# Fitting a nanobody to the helical face of HPr

An arginine projects from the start of a helix on the bacterial phosphocarrier protein HPr, placing a positive charge right beside a phenylalanine and a stretch of small, greasy side chains. This mixed surface is the site addressed here by a nanobody of 123 residues.

Target sequence: MKAKGQFTIKNELGLHFRAAAMVVRTLADFRAKVSISNGSTVADARSVLDLMTLAAAPGTKVTVEAEGDDAREAVEALGALIDRNFAE

Starting nanobody: QVQLVESGGGLAKPGGSLRLSCVATGTLFGLTYMGWYRQAPGKDRELVAEISPGGSAYYADSVKGRFTISRDDAKNAVYLQMSDLKSEDTAVYYCNILRLSLRGGREVVDYYWGQGTRVTVSS

The predicted pose of the binder on its target:
Amino acid sequence: MKAKGQFTIKNELGLHFRAAAMVVRTLADFRAKVSISNGSTVADARSVLDLMTLAAAPGTKVTVEAEGDDAREAVEALGALIDRNFAE
Amino acid sequence: QVQLVESGGGLAKPGGSLRLSCVATGTLFGLTYMGWYRQAPGKDRELVAEISPGGSAYYADSVKGRFTISRDDAKNAVYLQMSDLKSEDTAVYYCNILRLSLRGGREVVDYYWGQGTRVTVSS
Repeated sequence: MKAKGQFTIKNELGLHFRAAAMVVRTLADFRAKVSISNGSTVADARSVLDLMTLAAAPGTKVTVEAEGDDAREAVEALGALIDRNFAE
Repeated sequence: QVQLVESGGGLAKPGGSLRLSCVATGTLFGLTYMGWYRQAPGKDRELVAEISPGGSAYYADSVKGRFTISRDDAKNAVYLQMSDLKSEDTAVYYCNILRLSLRGGREVVDYYWGQGTRVTVSS
């Protein structure tokens, strides 16, 4: 099963270390393989350091892709996290 | 396990100063980001300041120029020097430590919160 969503990074610091760590922590409840892309770079969403290579500043649109039995739920959870500005 | 102990809160007058301290018990291995959050009555918790493993600091706009965050890795401590205090700084202040480490070759993220220390600024 595949799922895909596009979201806009809006928090003041963008996808910095703390925000990336929240992504990884959120995905601990899921099994799907998840990636996040800024259009030119694709990062493994289970790696804080890989996520930081996206350099996603405020205003950046990112695409979340997931594959696995819980792929849709994983994309929805990350969308909600992004919409809450990574609880900042 | 790691526990965070905050201290240094209390009553201050406008224009005054306080120094908050947070010490982690136990061993902190890996990369740590340390920070201070605050929560005023009826409001959401907000980031005040954070400091990277390399010592780079970020500050919310509302406290820039008035607050200074620092860390002492030998003591597993993070500090917040608050100066030129204003009534809007009244809140419970929480220490936070976010740790990235490797466990069996996988990245593990741990997230620790203190119990909070109250800061009241009033004339």

Residues are numbered sequentially along each chain, without an antibody numbering scheme. All structures and effects on binding come from computer prediction, and none has been measured in a lab.

In the starting model, the arginine, HPr's R18, forms a salt bridge with the nanobody's E50 and hydrogen bonds with its Y37 and N96. The neighbouring F17 of HPr is covered by Y33 from CDR1 and by L98 and L100 from CDR3. More of CDR3 lies along the target's A21 to R25 and S47 to L49, while Y58 of CDR2 reaches the loop holding E12 and L13. Each candidate adds one mutation to the running best and is compared with it.

## CDR1 and CDR2 at the rim

The first candidate, S56A in CDR2, leaves computed binding about level. Neither the serine nor the alanine keeps a lasting contact with HPr, so the hydroxyl seems to have little to do at the interface. Elsewhere, the nanobody's Y58 loses its hydrogen bond to the target's E12, at no evident cost. The starting design remains the running best.

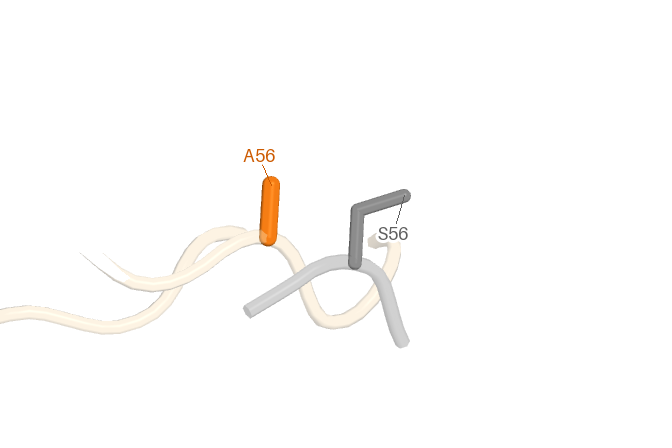
S56A has no target residue near enough to draw; in these close-ups the old side chain is gray, the new one orange and any target residues blue. The close-ups each come from a single predicted structure, whose polar contacts are dashed; the text goes by what most predictions agree on, which may be fewer bonds.

With L31M in CDR1, the prediction is again essentially unchanged. Methionine is as greasy as leucine and more flexible, but neither settles against the target in these models. The mutation is not kept.

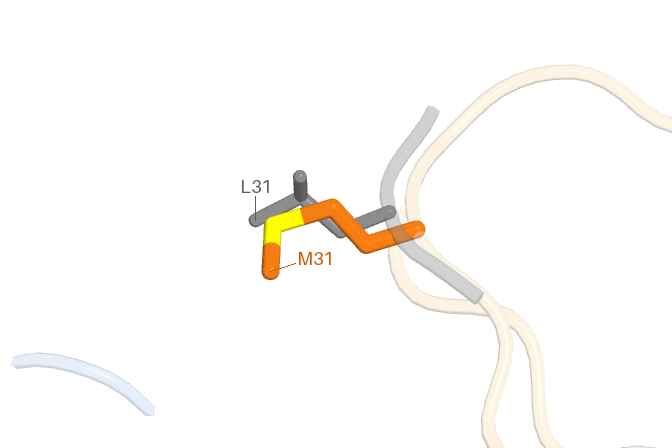
L31M in close-up, with no target residue close enough to be drawn.

## Facing R25 and L13

Y111Q, near the end of CDR3, is predicted to boost binding. The tyrosine lies against HPr's M22 and R25, whereas the glutamine rests against R25 alone. Meanwhile the backbone of the nanobody's V109 gains a hydrogen bond to R25. A plausible reading is that the slimmer polar side chain leaves the arginine room to reach the loop's backbone. This candidate becomes the running best.

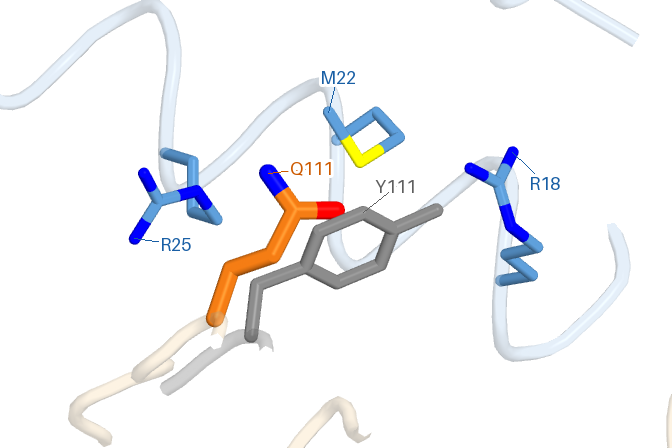
Y111Q beside the target's R18, M22 and R25.

Adding Y58N in CDR2 makes no appreciable difference to computed binding. The tyrosine hydrogen-bonds to the target's E12 and leans on L13, while the shorter asparagine only grazes L13. In this setting the ring and its contacts appear dispensable, but removing them gains nothing, so Y58 stays.

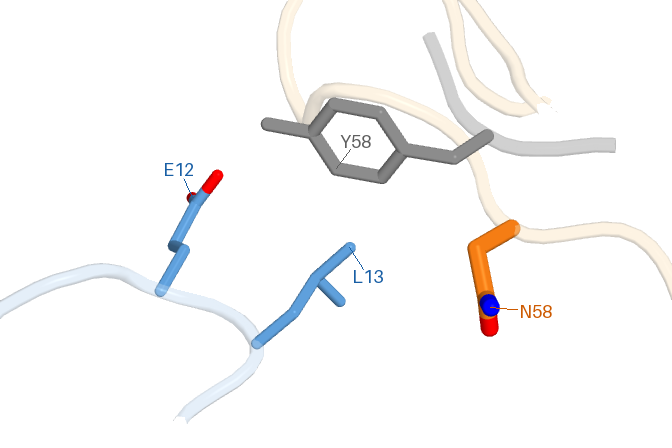
Y58N with the target's E12 and L13.

The Q111D candidate is expected to bind about as well as the running best. Aspartate forms salt bridges with HPr's R18 and R25, and the nanobody's L98 picks up contact with F17. However, the new negative charge sits close to the target's E88, and the backbone hydrogen bond from V109 to R25 disappears. These gains and losses may cancel, and glutamine is retained.

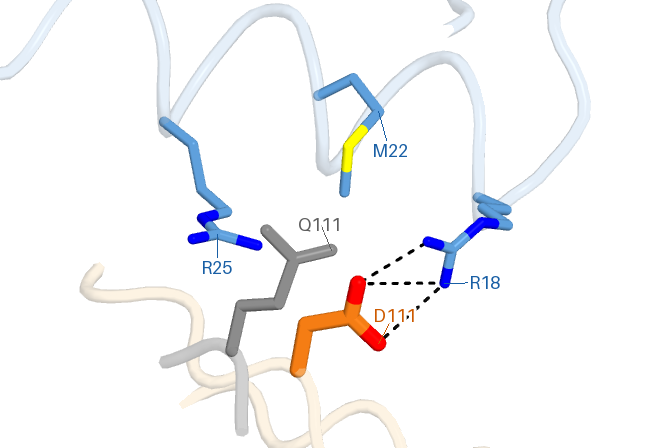
Q111D near R18, M22 and R25 of the target.

## Around H16, F17 and R18

E50Y, at the base of CDR2, sends computed binding sharply down. The glutamate is the salt-bridge partner of HPr's R18, and tyrosine replaces its charge with a bulky neutral ring. The mutant cannot be placed on the target with confidence, so its contacts are unknown. Lost charge pairing and crowding are both reasonable suspects, and E50 stays.

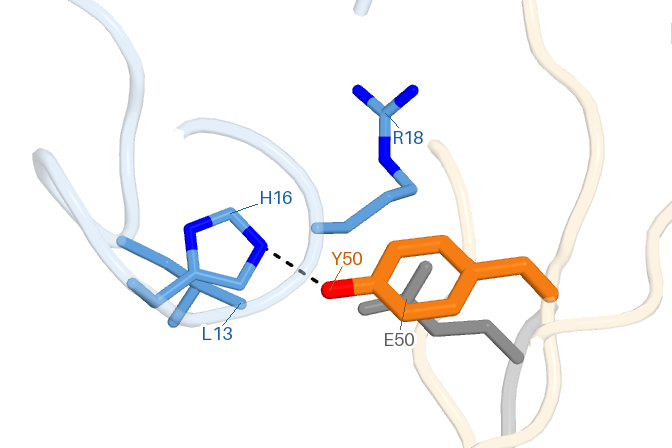
E50Y shown with the target's L13, H16 and R18.

The candidate carrying S52D in CDR2 is expected to be a stronger binder. Neither serine nor aspartate holds a consistent contact with HPr, so the contacts do not explain the gain. An effect on the loop's shape or on longer-range electrostatics is possible. S52D joins Y111Q in the running best.

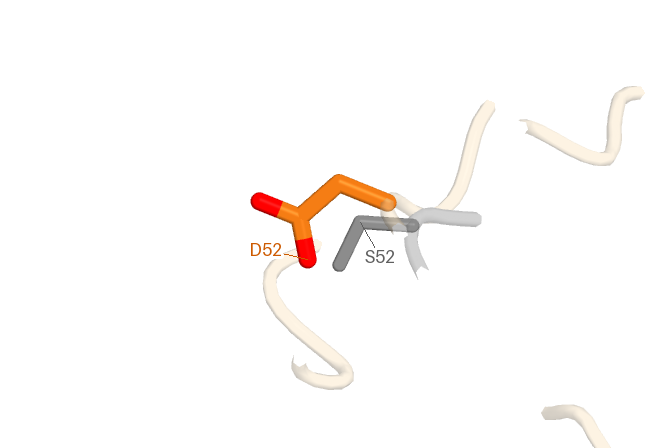
S52D, with no target residue lying close enough to appear.

Y33K in CDR1 is predicted to diminish binding greatly. The tyrosine lies against HPr's F17, and the lysine reaches both F17 and R18, bringing a positive side chain up to a positive one. The nanobody's Q111 also loses a hydrogen bond that it makes to the target's E88 in the running best. Other shifts look favourable: E50 regains its salt bridge to R18, which has lapsed in that model, and D61 moves away from the target's like-charged E12. They do not compensate, perhaps because a cation is unwelcome so near R18. The mutation is dropped.

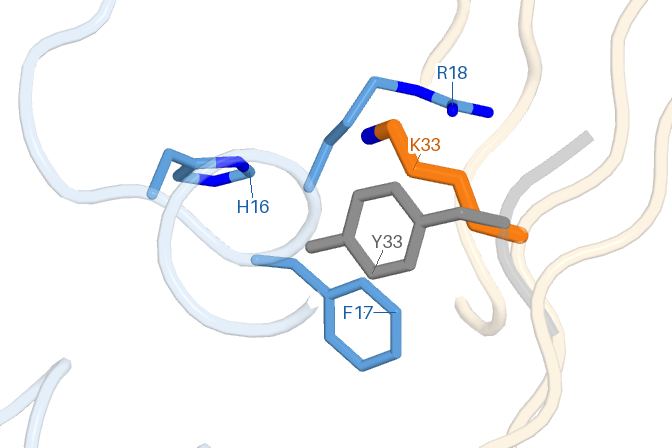
Y33K next to the target's H16, F17 and R18.

## CDR3 and the surface beside it

When Q111D is tried on the design that now includes D52, computed binding goes down. Glutamine rests against HPr's R25 and hydrogen-bonds to E88; aspartate gives up that bond, forms a salt bridge with R18 and lies against M22 and R25. Elsewhere, the nanobody's L98 gains contact with A21, but its L100 leaves L49, its Y58 loses the bond to E12, and its R106 approaches the target's like-charged R46. The new salt bridge seems to come at the price of a poorer overall fit, and Q111 stays.

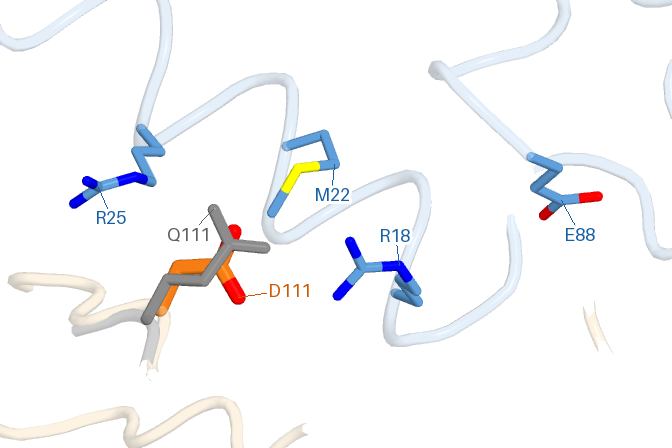
Q111D among the target's R18, M22, R25 and E88.

V109W in CDR3 yields what is expected to be a much weaker binder. Valine nestles against HPr's A21, V24 and R25 while its backbone hydrogen-bonds to R25. With tryptophan, no reliable arrangement of the complex emerges. The large double ring is probably more than this spot on the helix can accommodate, and it is not adopted.

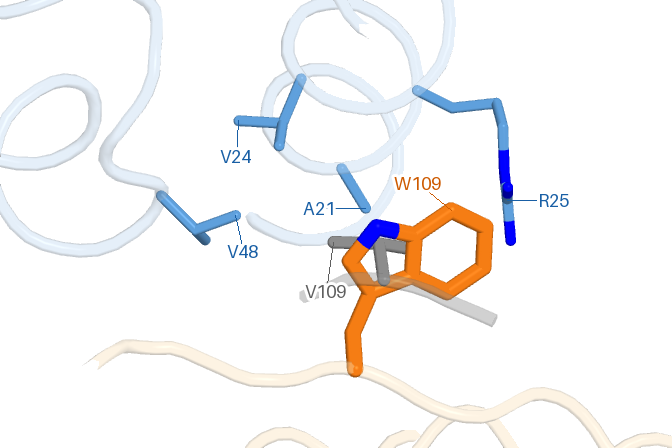
V109W with A21, V24, R25 and V48 of the target.

Computed binding also falls steeply with E107R in CDR3. The glutamate sits against HPr's S47 and hydrogen-bonds both to that serine and to the backbone of V48. A carboxylate is well suited to accepting bonds from hydroxyl and backbone NH groups, whereas arginine is a donor and would add positive charge near the target's R46. That mismatch is a likely cause, though the mutant's position is too uncertain to check it. E107 is retained.

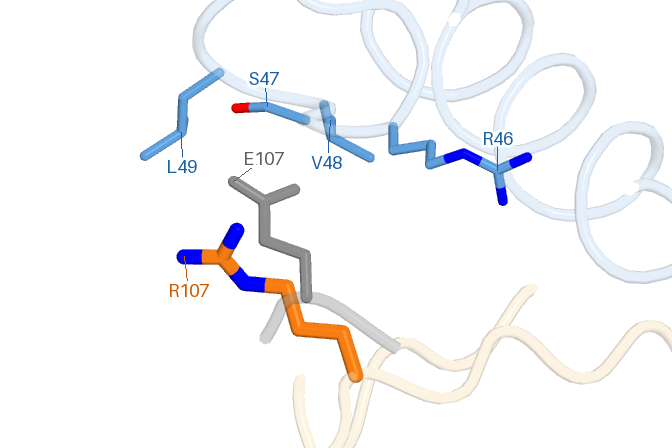
E107R alongside the target's R46, S47, V48 and L49.

E50R is predicted to diminish binding severely. In the current running best, the glutamate hydrogen-bonds to HPr's H16, and the arginine mutant gives no trustworthy model of the complex. Charge reversal near R18 could be to blame, but neutral tyrosine also fares very poorly here. Both results fit a position that needs an acid, has little spare room, or both, so the glutamate stays.

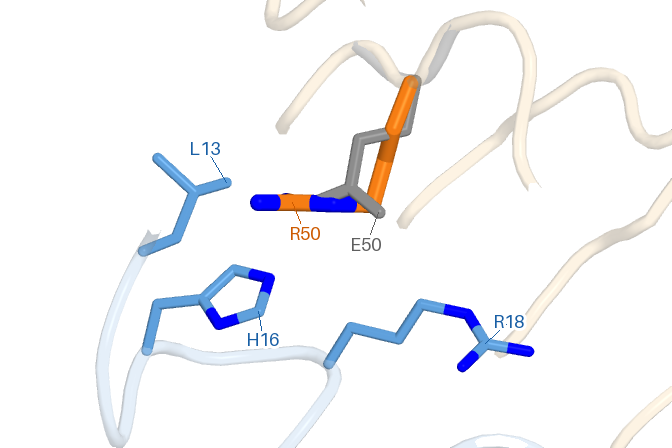
E50R laid onto the earlier design's pose, with the target's L13, H16 and R18.

The V109I candidate is expected to be a far weaker binder. Isoleucine keeps the valine's contacts with HPr's A21, V24 and R25 and extends to V48, but the backbone hydrogen bond to R25 is gone. So are the bonds from the nanobody's Y58 to E12 and from its Q111 to E88. Taken with the tryptophan result, this suggests a fit so close that even one extra carbon shifts the loop. Valine is kept.

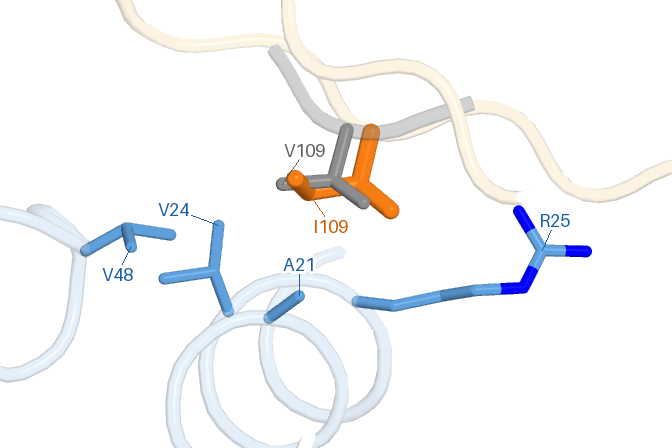
V109I against the target's A21, V24, R25 and V48.

## The flanks and centre of the site

With Y58L in CDR2, computed binding goes down. Leucine still meets HPr's L13, but it loses the tyrosine's contact and hydrogen bond with E12, and the nanobody's Q111 loses its bond to E88. The E12 bond alone is a doubtful explanation, since asparagine earlier sheds it without penalty. A purely greasy side chain may simply suit this partly polar edge less well. The running best is unchanged.

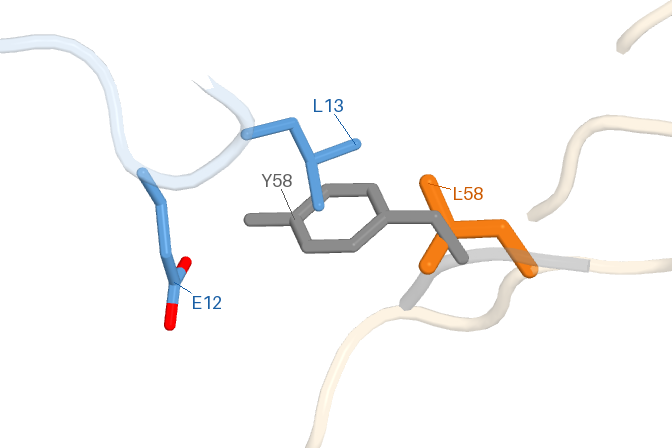
Y58L beside E12 and L13 of the target.

Q111G is predicted to diminish binding. Glycine has no side chain to reach HPr's E88 and makes only glancing contact with R25, while the backbone bond from the nanobody's V109 to R25 is lost. The advantage of glutamine over tyrosine therefore seems to involve more than clearing space: its side chain may support R25 or steady the loop. Glutamine stays.

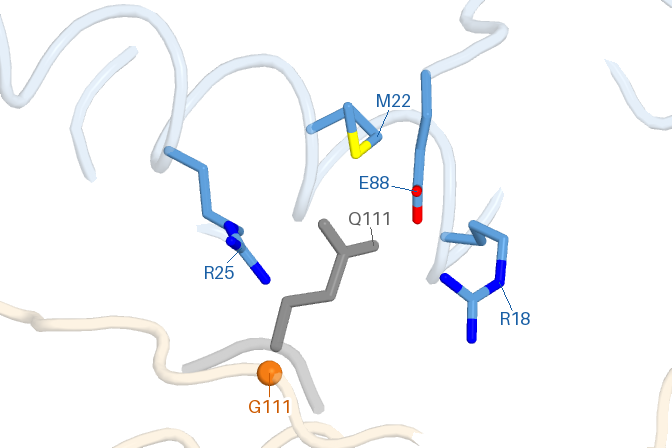
Q111G with the target's R18, M22, R25 and E88.

N96H, at the base of CDR3, gives a candidate expected to be a weaker binder. By now the asparagine only brushes HPr's R18, and histidine does the same. The differences lie farther off: the nanobody's Y58 leaves E12 and L13, its L100 leaves F17, and its R106 nears the target's R46. The larger ring may disturb how the nanobody sits, and the mutation is set aside.

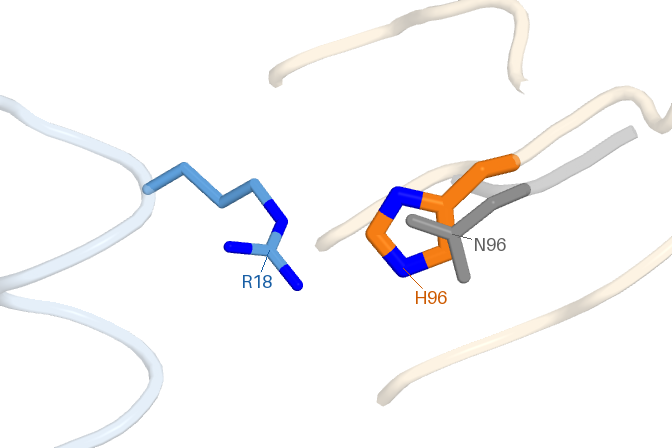
N96H near the target's R18.

Y58N, now made with D52 present, sends computed binding up by a large margin. Asparagine gives up the tyrosine's contact and hydrogen bond with HPr's E12 and rests against L13. Contacts alone do not explain the gain, as leucine also meets only L13, although a small polar group may suit this edge better. The earlier, neutral Y58N candidate differs only in having serine at 52, so the two CDR2 mutations may cooperate; variation between predictions could also contribute. This candidate becomes the running best.

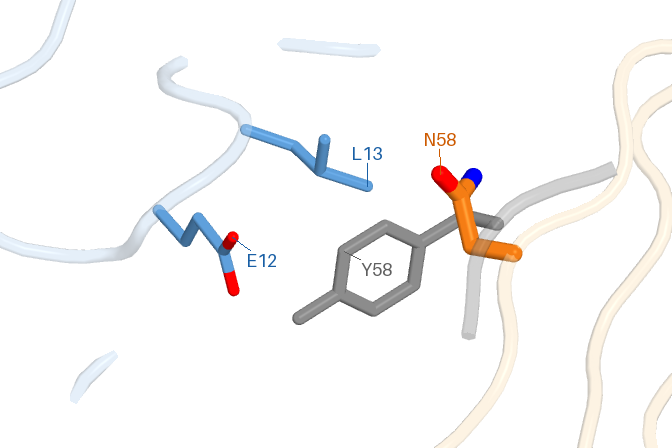
Y58N shown against the target's E12 and L13.

Y33S in CDR1 leaves predicted binding roughly where it is. Serine, like tyrosine in the running best, touches HPr's F17 and R18, and the nanobody's E50 moves against H16 and R18, restoring its salt bridge with the arginine. The aromatic ring is apparently not essential, which supports the idea that lysine's charge is what harms the Y33K candidate. With no gain, Y33 is retained.

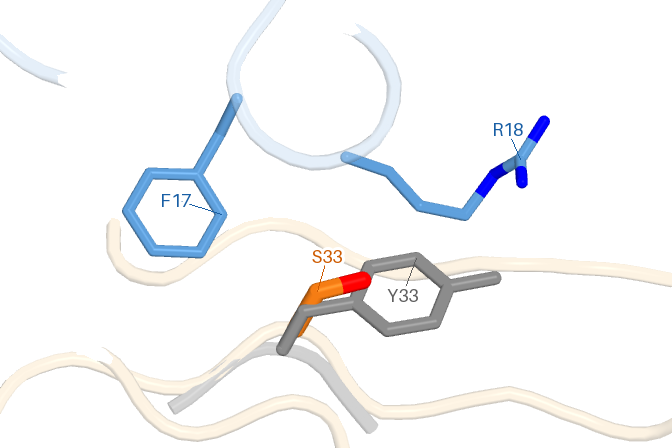
Y33S facing the target's F17 and R18.

## The assembled interface

The best design carries S52D, Y58N and Y111Q. It is expected to be a much stronger binder than the starting nanobody, and its interface is predicted with confidence.

Final nanobody: QVQLVESGGGLAKPGGSLRLSCVATGTLFGLTYMGWYRQAPGKDRELVAEIDPGGSANYADSVKGRFTISRDDAKNAVYLQMSDLKSEDTAVYYCNILRLSLRGGREVVDQYWGQGTRVTVSS

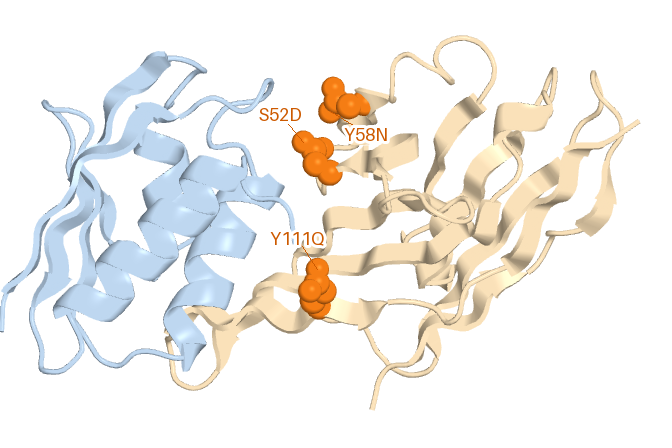
The whole final complex, with the target in pale blue, the nanobody in pale orange and the side chains that differ from the start as orange spheres.

## What HPr wants from a binder

The predictions favor a greasy cover over HPr's F17, supplied in the final model by the nanobody's L31, Y33, P53 and L100, with L100 also reaching V48 and L49. The target's R18 hydrogen-bonds to the nanobody's Y37 and is flanked by its Y33 and L98, while the target's E88 pairs with framework R45. Several of these positions are never mutated, so their roles rest on the modelled structure alone.

The clearest predicted preferences are for valine at nanobody position 109, fitted against the target's A21, V24 and R25, and for glutamate at 107, bonding to S47 and the V48 backbone. Glutamate is also favored at 50, near HPr's H16 and R18, even though its contacts vary between models and none persists in the final one. Glutamine does best at 111, beside the target's R25. In CDR2, aspartate at 52 is favored together with asparagine at 58, and position 33 accepts either tyrosine or serine.

The predictions argue against positive charge at nanobody positions 33, 50 and 107, extra bulk at 50, 96 and 109, leucine at 58, and glycine at 111. An added salt bridge is no guarantee of better computed binding either, as aspartate at 111 shows. The favored designs keep CDR3 closely seated, with its backbone hydrogen-bonded to HPr's R25.